# Side-chain preferences of an antibody Fv against a kinase association-domain protein

The binder covers a largely hydrophobic helix face, the loops around it and a short stretch of strand on its target, a calcium/calmodulin-dependent protein kinase II association-domain domain-containing protein. All complexes described here are computed models, and the outcomes drawn from them are predictions rather than measurements.

Target sequence: MILSETQQIIKIIETFFETGKTKNFAPLREIQLNDSAFSSFSDMPPYDLKDYTTSMVLEELRFVSISDYDYQIKNPKISIFGETAIVAFELQQKGMLVDNKAYTGEYITIQGRATFVLVKKPTWKIVHIHLSKIKE

Starting Fv: VH: QVQLVQSGAEVKKPGASVKVSCKASGYTFTNHYMHWVRQAPGQGLEWMGYIFPAIGWTKYAQNFQDRVTMTRDTSISTAYMELSRLRSDDTAVYYCARSGYFPPSQRFPYWGQGTTVTVSS VL: DIVMSQSPSSLSASVGDRVTITCKSSQSLYDFSDGKNELAWYQQKPGKSPKLLIYWGSNRASGVPDRFSGSGSGTDFTLTISSLQPEDFATYYCQQGDDYITFGQGTKLEIK

Computed backbone of the complex, before any changes:
Amino acid sequence: MILSETQQIIKIIETFFETGKTKNFAPLREIQLNDSAFSSFSDMPPYDLKDYTTSMVLEELRFVSISDYDYQIKNPKISIFGETAIVAFELQQKGMLVDNKAYTGEYITIQGRATFVLVKKPTWKIVHIHLSKIKE
Amino acid sequence: QVQLVQSGAEVKKPGASVKVSCKASGYTFTNHYMHWVRQAPGQGLEWMGYIFPAIGWTKYAQNFQDRVTMTRDTSISTAYMELSRLRSDDTAVYYCARSGYFPPSQRFPYWGQGTTVTVSS
Amino acid sequence: DIVMSQSPSSLSASVGDRVTITCKSSQSLYDFSDGKNELAWYQQKPGKSPKLLIYWGSNRASGVPDRFSGSGSGTDFTLTISSLQPEDFATYYCQQGDDYITFGQGTKLEIK
């Protein structure tokens, strides 16, 4: 089946967050551009701008740390400019932060905003992620 | 059981450097931030910075930025804090402290026993 | 950056007393995205490492007696010990931070 450009881009965004549910992290490297141009900001520390290598390590650890992870993408806007795309949306994330050594867990809900930038090389790949918390 | 065991007491002269170690056990060393906190005699706790061992990422408190270096050796699950150009007011107990689970824990349930560094002529 | 102010700096109390210690931050510690206050309390006895008592403003850490409670939100926080025991005479610190950490200056609790 051949997907439209918009459908390909939506699938990549969904794949990113679905790894948090499935705990199968191999797709993260397939959908993100392994290039010096890659950068990301996270809604959890460290908040500094990160390169590809740092982002891959922290993305996996973030998702591993939240059991029963679930997410909701709200009001997405997809804008395609030739071989570049910008996707912006509101994001809810939830789950249980667990300390396996203490067998304790604390329920969290994170309300935020997301911007993903993708480039086509030769397929669509994420080149930038900005996740932020809603402050007020 | 999480344990943080630090190196022994040090006596140094002004202008020297000191390197304190913190050996971790009972958890996956590379998956948790390691913080360093010092306490001068009769004074409160002063945060110095952290290292994230998986990739060596560091953040330092501003007043230590030009004198502190935090490193780790993942093969032996050990974090290090080196403070250079020592002054007499660097005399303190230096603690390593691990955050809870990674992330977003911003609390320290696990502390090393402390390392006394004395800087005197 | 964020300044943490504790009061009182010291106090004397008797076994069985109810004690309150306050901590005030220069900026709100409430995170609207997750509904948590990023504030912790520690107990430290002479010659010992600090011990975590309370996190997220009001959550008791594992193994901490229920006579210790935390309350407050935003900029104003309180640690309460409902009935002092002999082992509670110590120095208490509040702490804030997500990426940069700041401690209060401490409150010394002494036996009367």
């Amino acid at each position: 089946m051949i997907l439209s450009e918009t459908q390909q881009i939506i699938k990549i965004i969904e794949t990113f967050f679905e790894t948090g549910k499935t705990k199968n992290f191999a797709p993260l490297r397939e959908i993100q551009l392994n290039d010096s141009a890659f950068s990301s900001f996270s809604d959890m520390p460290p908040y500094d701008l990160k390169d590809y290598t740092t982002s891959m390590v922290l993305e996996e650890l973030r998702f591993v740390s939240i059991s029963d992870y679930d997410y909701q993408i709200k009001n997405p806007k997809i804008s395609i400019f030739g071989e570049t795309a910008i996707v912006a949306f509101e994001l809810q994330q939830k789950g249980m932060l667990v300390d396996n050594k203490a067998y304790t867990g604390e329920y969290i809900t994170i309300q935020g905003r997301a911007t993903f930038v993708l480039v086509k090389k030769p397929t669509w790949k994420i080149v930038h992620i900005h996740l932020s918390k809603i402050k007020e | 059981q999480v344990q943080l065991v630090q190196s022994g007491a040090e006596v140094k002269k002004p202008g020297a450097s000191v390197k304190v170690s913190c050996k971790a056990s009972g958890y996956t060393f590379t998956n948790h931030y390691m913080h360093w906190v010092r306490q001068a005699p009769g004074q409160g706790l002063e945060w110095m910075g952290y290292i994230f061992p998986a990739i060596g990422w560091t953040k330092y408190a501003q007043n230590f930025q030009d004198r502190v270096t935090m490193t780790r050796d993942t093969s032996i699950s050990t974090a290090y804090m080196e403070l250079s150009r020592l002054r007499s007011d660097d005399t303190a107990v230096y603690y390593c402290a691990r955050s809870g689970y990674f992330p977003p824990s911003q609390r320290f349930p696990y502390w090393g026993q402390g390392t006394t560094v004395t800087v005197s002529s | 950056d964020i300044v943490m102010s504790q009061s009182p700096s010291s106090l004397s109390a008797s076994v069985g007393d109810r004690v309150t210690i306050t901590c005030k931050s220069s900026q709100s510690l409430y995170d609207f995205s997750d509904g948590k206050n990023e504030l912790a309390w520690y107990q430290q006895k002479p010659g010992k490492s600090p011990k975590l008592l309370i996190y997220w403003g009001s959550n008791r850490a594992s193994g901490v007696p229920d006579r210790f409670s935390g309350s407050g939100s935003g900029t104003d926080f309180t640690l309460t010990i409902s009935s002092l025991q002999p082992e509670d005479f110590a120095t208490y610190y509040c702490q804030q931070g997500d990426d940069y950490i700041t401690f209060g200056q401490g409150t010394k609790l002494e036996i009367k």

Numbering runs sequentially along each chain, without an antibody numbering scheme. Binder residues carry the prefix VH or VL, and unprefixed residues belong to the target. Each step is compared with the working design, the best variant up to that point.

## 1. VH W57N + VL D99L

In CDR-H2, VH Trp57 lies against Pro46, Asp48, Lys50 and Thr54. In CDR-L3, VL Asp99 touches Pro45 and Tyr47, close to the like charge of Asp48. With both replaced, the modelled interaction gets much weaker, and no reliable pose emerges. Losing the broad indole surface is a plausible cause, although either substitution could be responsible.

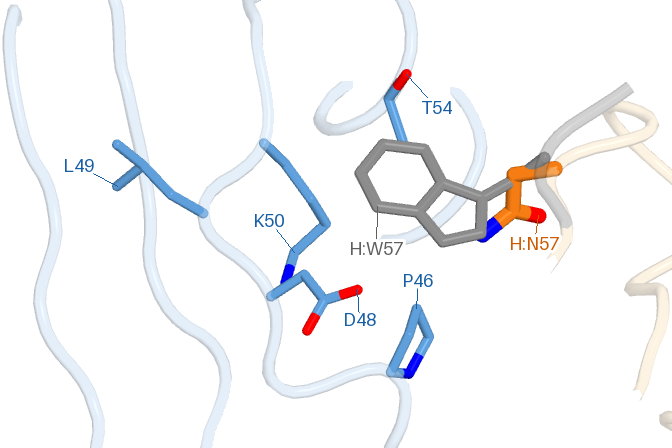
VH W57N, with the old side chain in gray, the new in orange, and target residues including Pro46, Asp48 and Thr54 in blue. Throughout, dashed lines are the polar contacts of just the one model drawn; only those that persist from model to model count as bonds in the text.

## 2. VH Y101I + VL S33L

VH Tyr101 of CDR-H3 rests on target Leu97, Val98 and Asp99. VL Ser33 of CDR-L1 touches Lys133 and shares a backbone hydrogen bond with Gln111. The variant is a much poorer predicted binder and cannot be placed confidently. Isoleucine may lack the ring's reach, or leucine may crowd the backbone pairing.

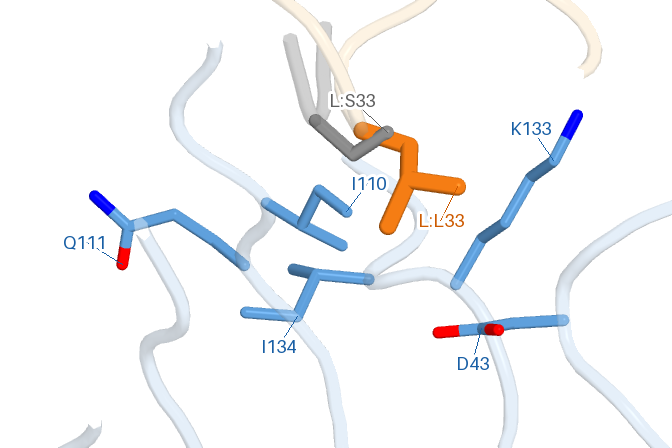
VL S33L beside target Gln111, Lys133 and Ile134.

## 3. VL D99W

VL Asp99, against Pro45 and Tyr47, now changes alone. This design is expected to be a much weaker binder. No dependable pose forms despite the removal of a possible repulsion with Asp48, which suggests that tryptophan fits this loop poorly.

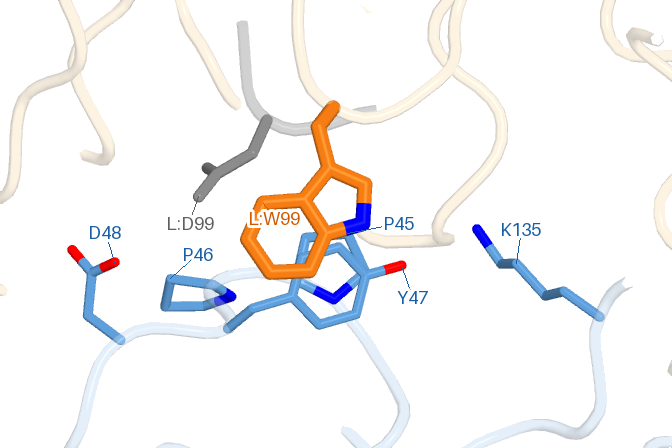
VL D99W near target Pro45, Tyr47 and Asp48.

## 4. VH I55V + VH G100N

VH Ile55 of CDR-H2 meets the helix at Thr54 and Val57, while VH Gly100 of CDR-H3 has no steady partner. The modelled interaction gets much stronger, and the variant becomes the working design.

In a shifted pose, VH Val55 also reaches Leu58, and VH Asn100 grazes target Asp99. VH Tyr101 leaves target Leu97 and Asp99 for Met44 and Leu61, and VH Tyr33 settles against Pro45. The gain probably reflects this reseating, which cannot be assigned to either substitution alone.

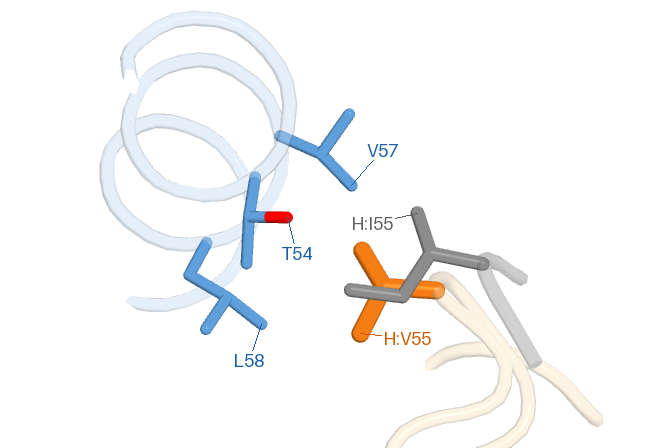
VH I55V with target Thr54, Val57 and Leu58.

## 5. VH N100R + VL D31Y

VH Asn100 only brushes target Asp99, whereas VL Asp31 of CDR-L1 forms a salt bridge with Lys133. Predicted binding is essentially unchanged, so the working design stands. VH Arg100 hydrogen-bonds to the Val98 backbone, and VL Tyr31 lies along Lys133 and Lys135. These contacts may roughly repay the lost salt bridge.

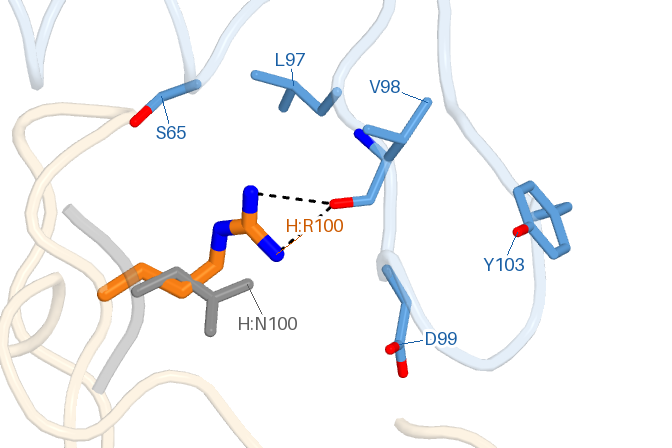
VH N100R near target Leu97, Val98 and Asp99.

## 6. VL I101F

VL Ile101 of CDR-L3 makes no lasting contact with the target. The variant is an equivalent predicted binder and is not retained. Phenylalanine finds no partner either, presumably because the position lies outside the interface.

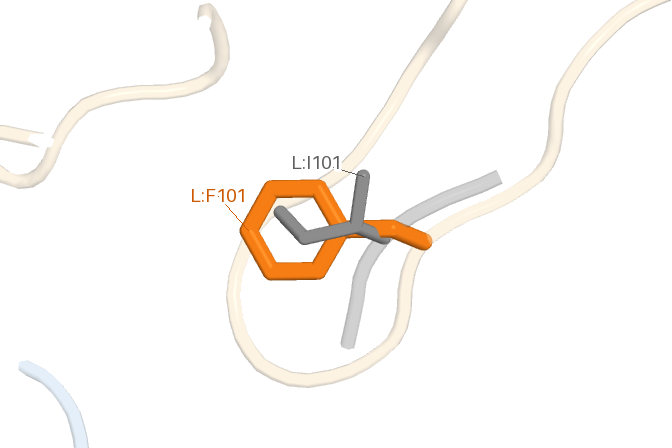
VL I101F, with no target residue close enough to be drawn.

## 7. VH R107G + VL E38Y

Neither VH Arg107 in CDR-H3 nor VL Glu38 in CDR-L1 holds a steady target contact in the working design. The result is a better predicted binder, and both substitutions are carried forward.

VL Tyr38 hydrogen-bonds to Lys133. VH Gly107 scarcely meets Tyr103, but nearby VH Gln106 and VH Pro109 now pack against that ring, while the salt bridge from VH Lys59 to Asp48 is lost. Glycine may let the loop approach more closely, and tyrosine may supply useful reach, but their shares are unresolved.

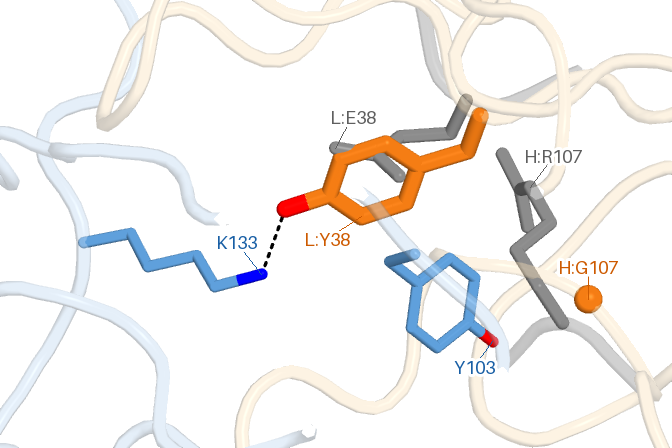
VH R107G + VL E38Y with target Tyr103 and Lys133.

## 8. VH F102T + VL D99G

VH Phe102 of CDR-H3 sits among Met44, Ser65, Ile66, Leu97 and Ile110, and VL Asp99 still touches Pro45 and Tyr47. The modelled interaction gets far weaker, leaving no credible pose. Threonine is probably too small and polar for this mostly hydrophobic pocket, and glycine gives up the side chain that meets the target loop.

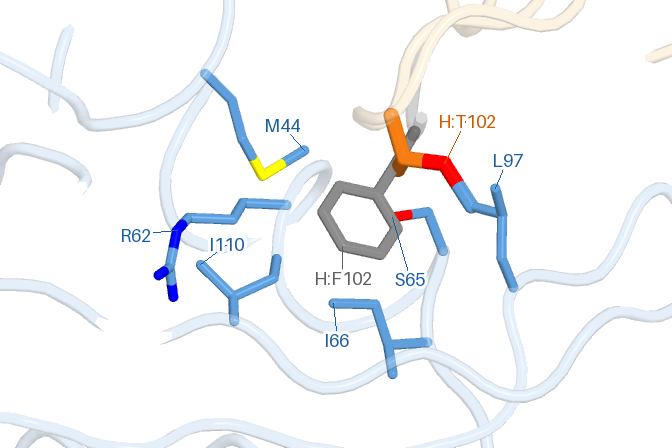
VH F102T among target Met44, Ile66, Leu97 and Ile110.

## 9. VL Y38N + VL Y55S

VL Tyr38 hydrogen-bonds to Lys133. The framework residue VL Tyr55 lies against Tyr103 and Glu106 and hydrogen-bonds to the latter. The variant is expected to be a weaker binder. Neither replacement keeps a steady contact, and the pose shifts. Both can form hydrogen bonds, but they seem too short to span the gap.

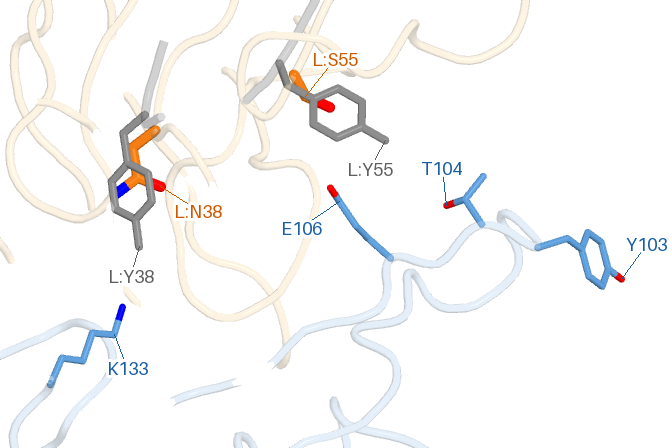
VL Y38N + VL Y55S with target Tyr103, Glu106 and Lys133.

## 10. VH V55L + VH Y110M

VH Val55 touches Thr54, Val57 and Leu58, and VH Tyr110 of CDR-H3 covers Ala102. The modelled interaction stays about level, and the pair is set aside. VH Leu55 keeps Thr54 and Leu58, while VH Met110 only skims Ala102. Both positions appear to tolerate modest hydrophobic exchanges, though opposing effects could cancel.

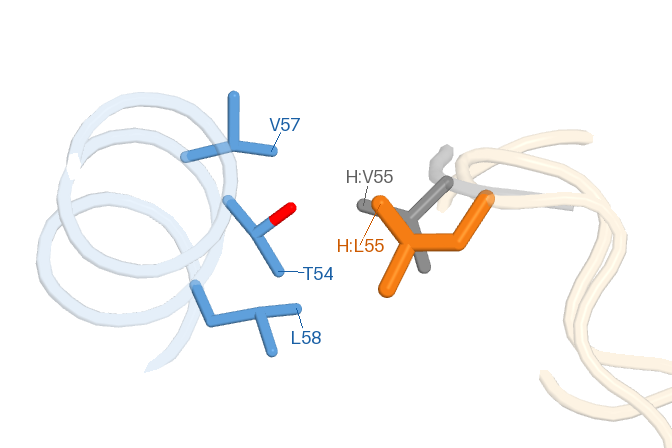
VH V55L beside target Thr54, Val57 and Leu58.

## 11. VH Y101M + VL S33N

VH Tyr101 contacts Met44, Leu58, Leu61 and Arg62, with a hydrogen bond to the Leu58 backbone. VL Ser33 pairs with the Gln111 backbone and touches Lys133. The substitutions give a poorer predicted binder.

VH Met101 retains only Leu58 and Leu61, whereas VL Asn33 keeps its contacts and adds hydrogen bonds to the backbones of Gln111 and Ile134. The missing ring is therefore the likelier cause, although it is not tested alone.

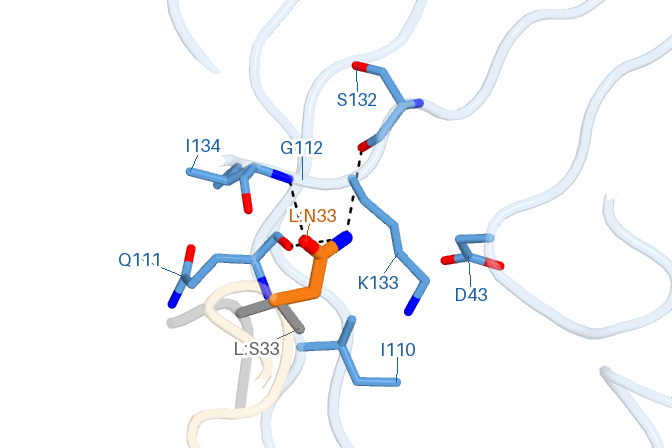
VL S33N near target Gln111, Lys133 and Ile134.

## 12. VH Y101N + VH P104D

VH Tyr101 spans Met44 and the helix, and VH Pro104, in the same loop, rests on Pro45. The variant is expected to be a much weaker binder. VH Asn101 moves to target Asp99 and VH Asp104 to Leu97, while VH Phe102 loses Ile66 and Leu97 and meets Leu58 and Leu61. The two polar residues apparently unsettle the hydrophobic packing of CDR-H3.

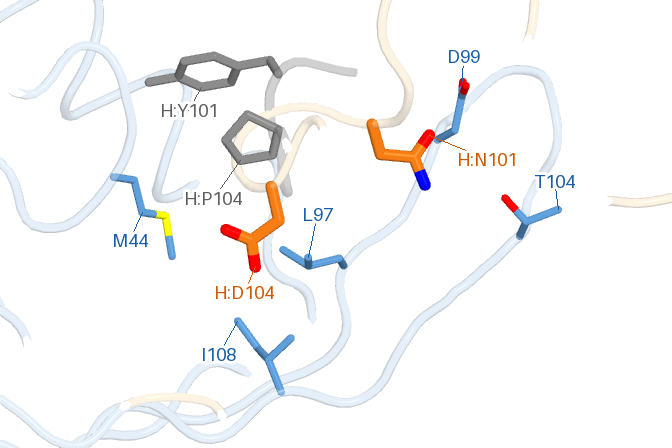
VH Y101N + VH P104D near target Met44, Leu97 and Asp99, with the old binder laid onto the new pose.

## 13. VH F52I

VH Phe52 of CDR-H2 leans on Leu58 and Leu61. With isoleucine the modelled interaction gets stronger, and the substitution enters the working design.

VH Ile52 contacts Pro46 instead. VH Lys59 regains its salt bridge with Asp48, and VH Phe102 reaches Ile108. The gain belongs to this single substitution, perhaps because a smaller hydrophobic side chain lets its neighbours seat better.

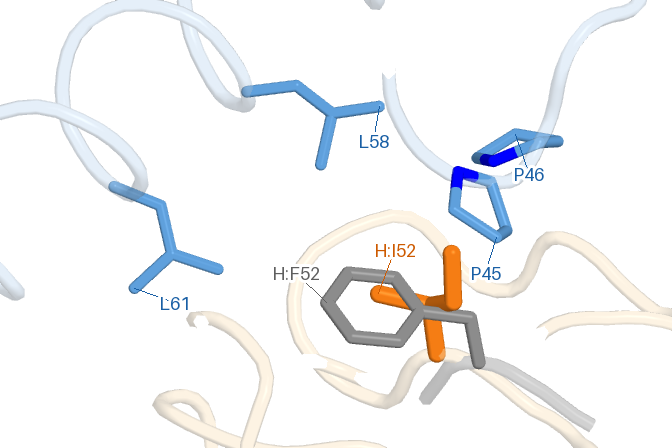
VH F52I with target Pro45, Pro46, Leu58 and Leu61.

## 14. VH F102M + VL S62R

VH Phe102 contacts Met44, Ile66, Ile108 and Ile110, and VL Ser62 of CDR-L2 pairs backbone to backbone with Ala102. Predicted binding hardly moves, and the working design is kept. VH Met102 stays in the pocket, trading Ile108 for Ser65, while VL Arg62 adds hydrogen bonds to the backbones of Lys101 and Tyr103. Methionine seems an adequate filler, unless the arginine masks a loss.

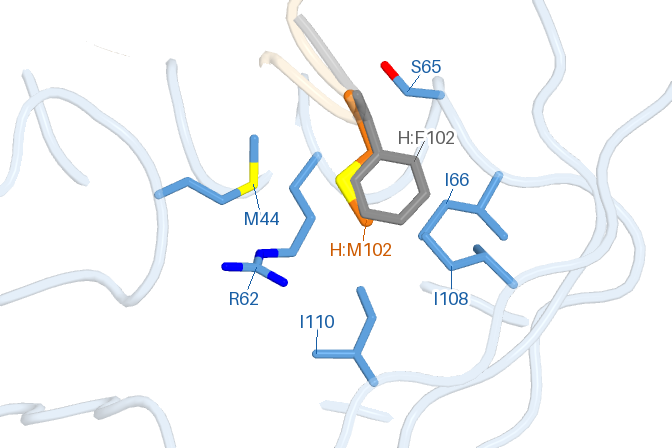
VH F102M among target Met44, Ser65, Ile66 and Ile110.

## 15. VH V55W + VH F102H

VH Val55 sits against Thr54, Val57 and Leu58, and VH Phe102 occupies the pocket beside Met44 and Ile66. This variant is a far poorer predicted binder, with no trustworthy pose. Tryptophan may be too bulky for the helix face, histidine too polar for the pocket, or both.

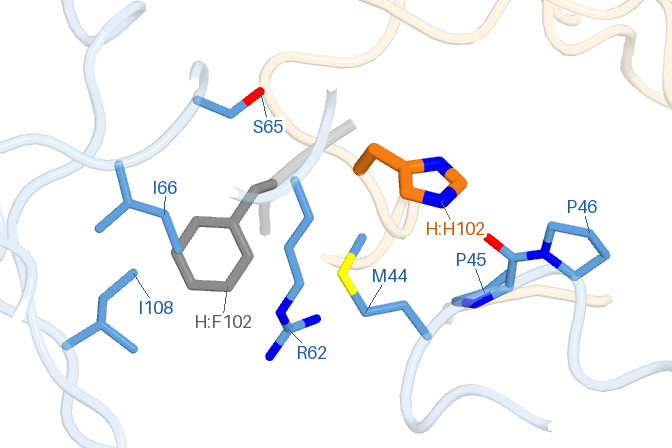
VH F102H near target Met44, Ile66 and Ile108, with the variant laid onto the earlier design's pose.

## What the predictions favor

The best design is that of step 13, which carries VH F52I + VH I55V + VH G100N + VH R107G + VL E38Y. Its interface is confidently modelled, and it is expected to be a much stronger binder than the starting Fv.

Final sequence: VH: QVQLVQSGAEVKKPGASVKVSCKASGYTFTNHYMHWVRQAPGQGLEWMGYIIPAVGWTKYAQNFQDRVTMTRDTSISTAYMELSRLRSDDTAVYYCARSNYFPPSQGFPYWGQGTTVTVSS VL: DIVMSQSPSSLSASVGDRVTITCKSSQSLYDFSDGKNYLAWYQQKPGKSPKLLIYWGSNRASGVPDRFSGSGSGTDFTLTISSLQPEDFATYYCQQGDDYITFGQGTKLEIK

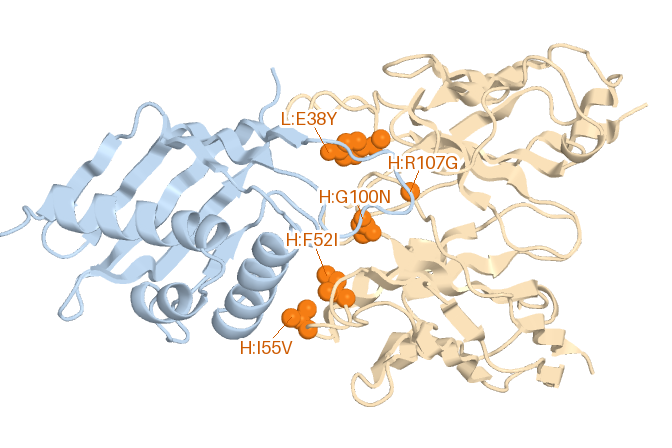
The final complex, with the target in pale blue, the binder in pale orange, and side chains that differ from the start as orange spheres.

At the centre, the predictions favor a hydrophobic CDR-H3, with tyrosine at VH 101 across Met44 and the helix, and phenylalanine or possibly methionine at VH 102 beside Ile66 and Ile110. In CDR-H2 they favor aliphatic residues at VH 52 and VH 55, next to the broad ring of VH Trp57. VH Asn100 and VH Gly107 each accompany a predicted gain, though only in a pair.

Around this centre, the favored contacts are more polar. Tyrosines at VL 38 and VL 55 reach Lys133 and Glu106 respectively, VL Asp31 and VL Asp98 form salt bridges with Lys133, and VL Ser33 pairs with the Gln111 backbone.

The predictions disfavor small or polar replacements in the hydrophobic centre, shortening the two VL tyrosines, and possibly great bulk at VH 55, all judged from paired substitutions. They also favor keeping VL Asp99: every variant that replaces it is a much poorer predicted binder, although only tryptophan is tested alone.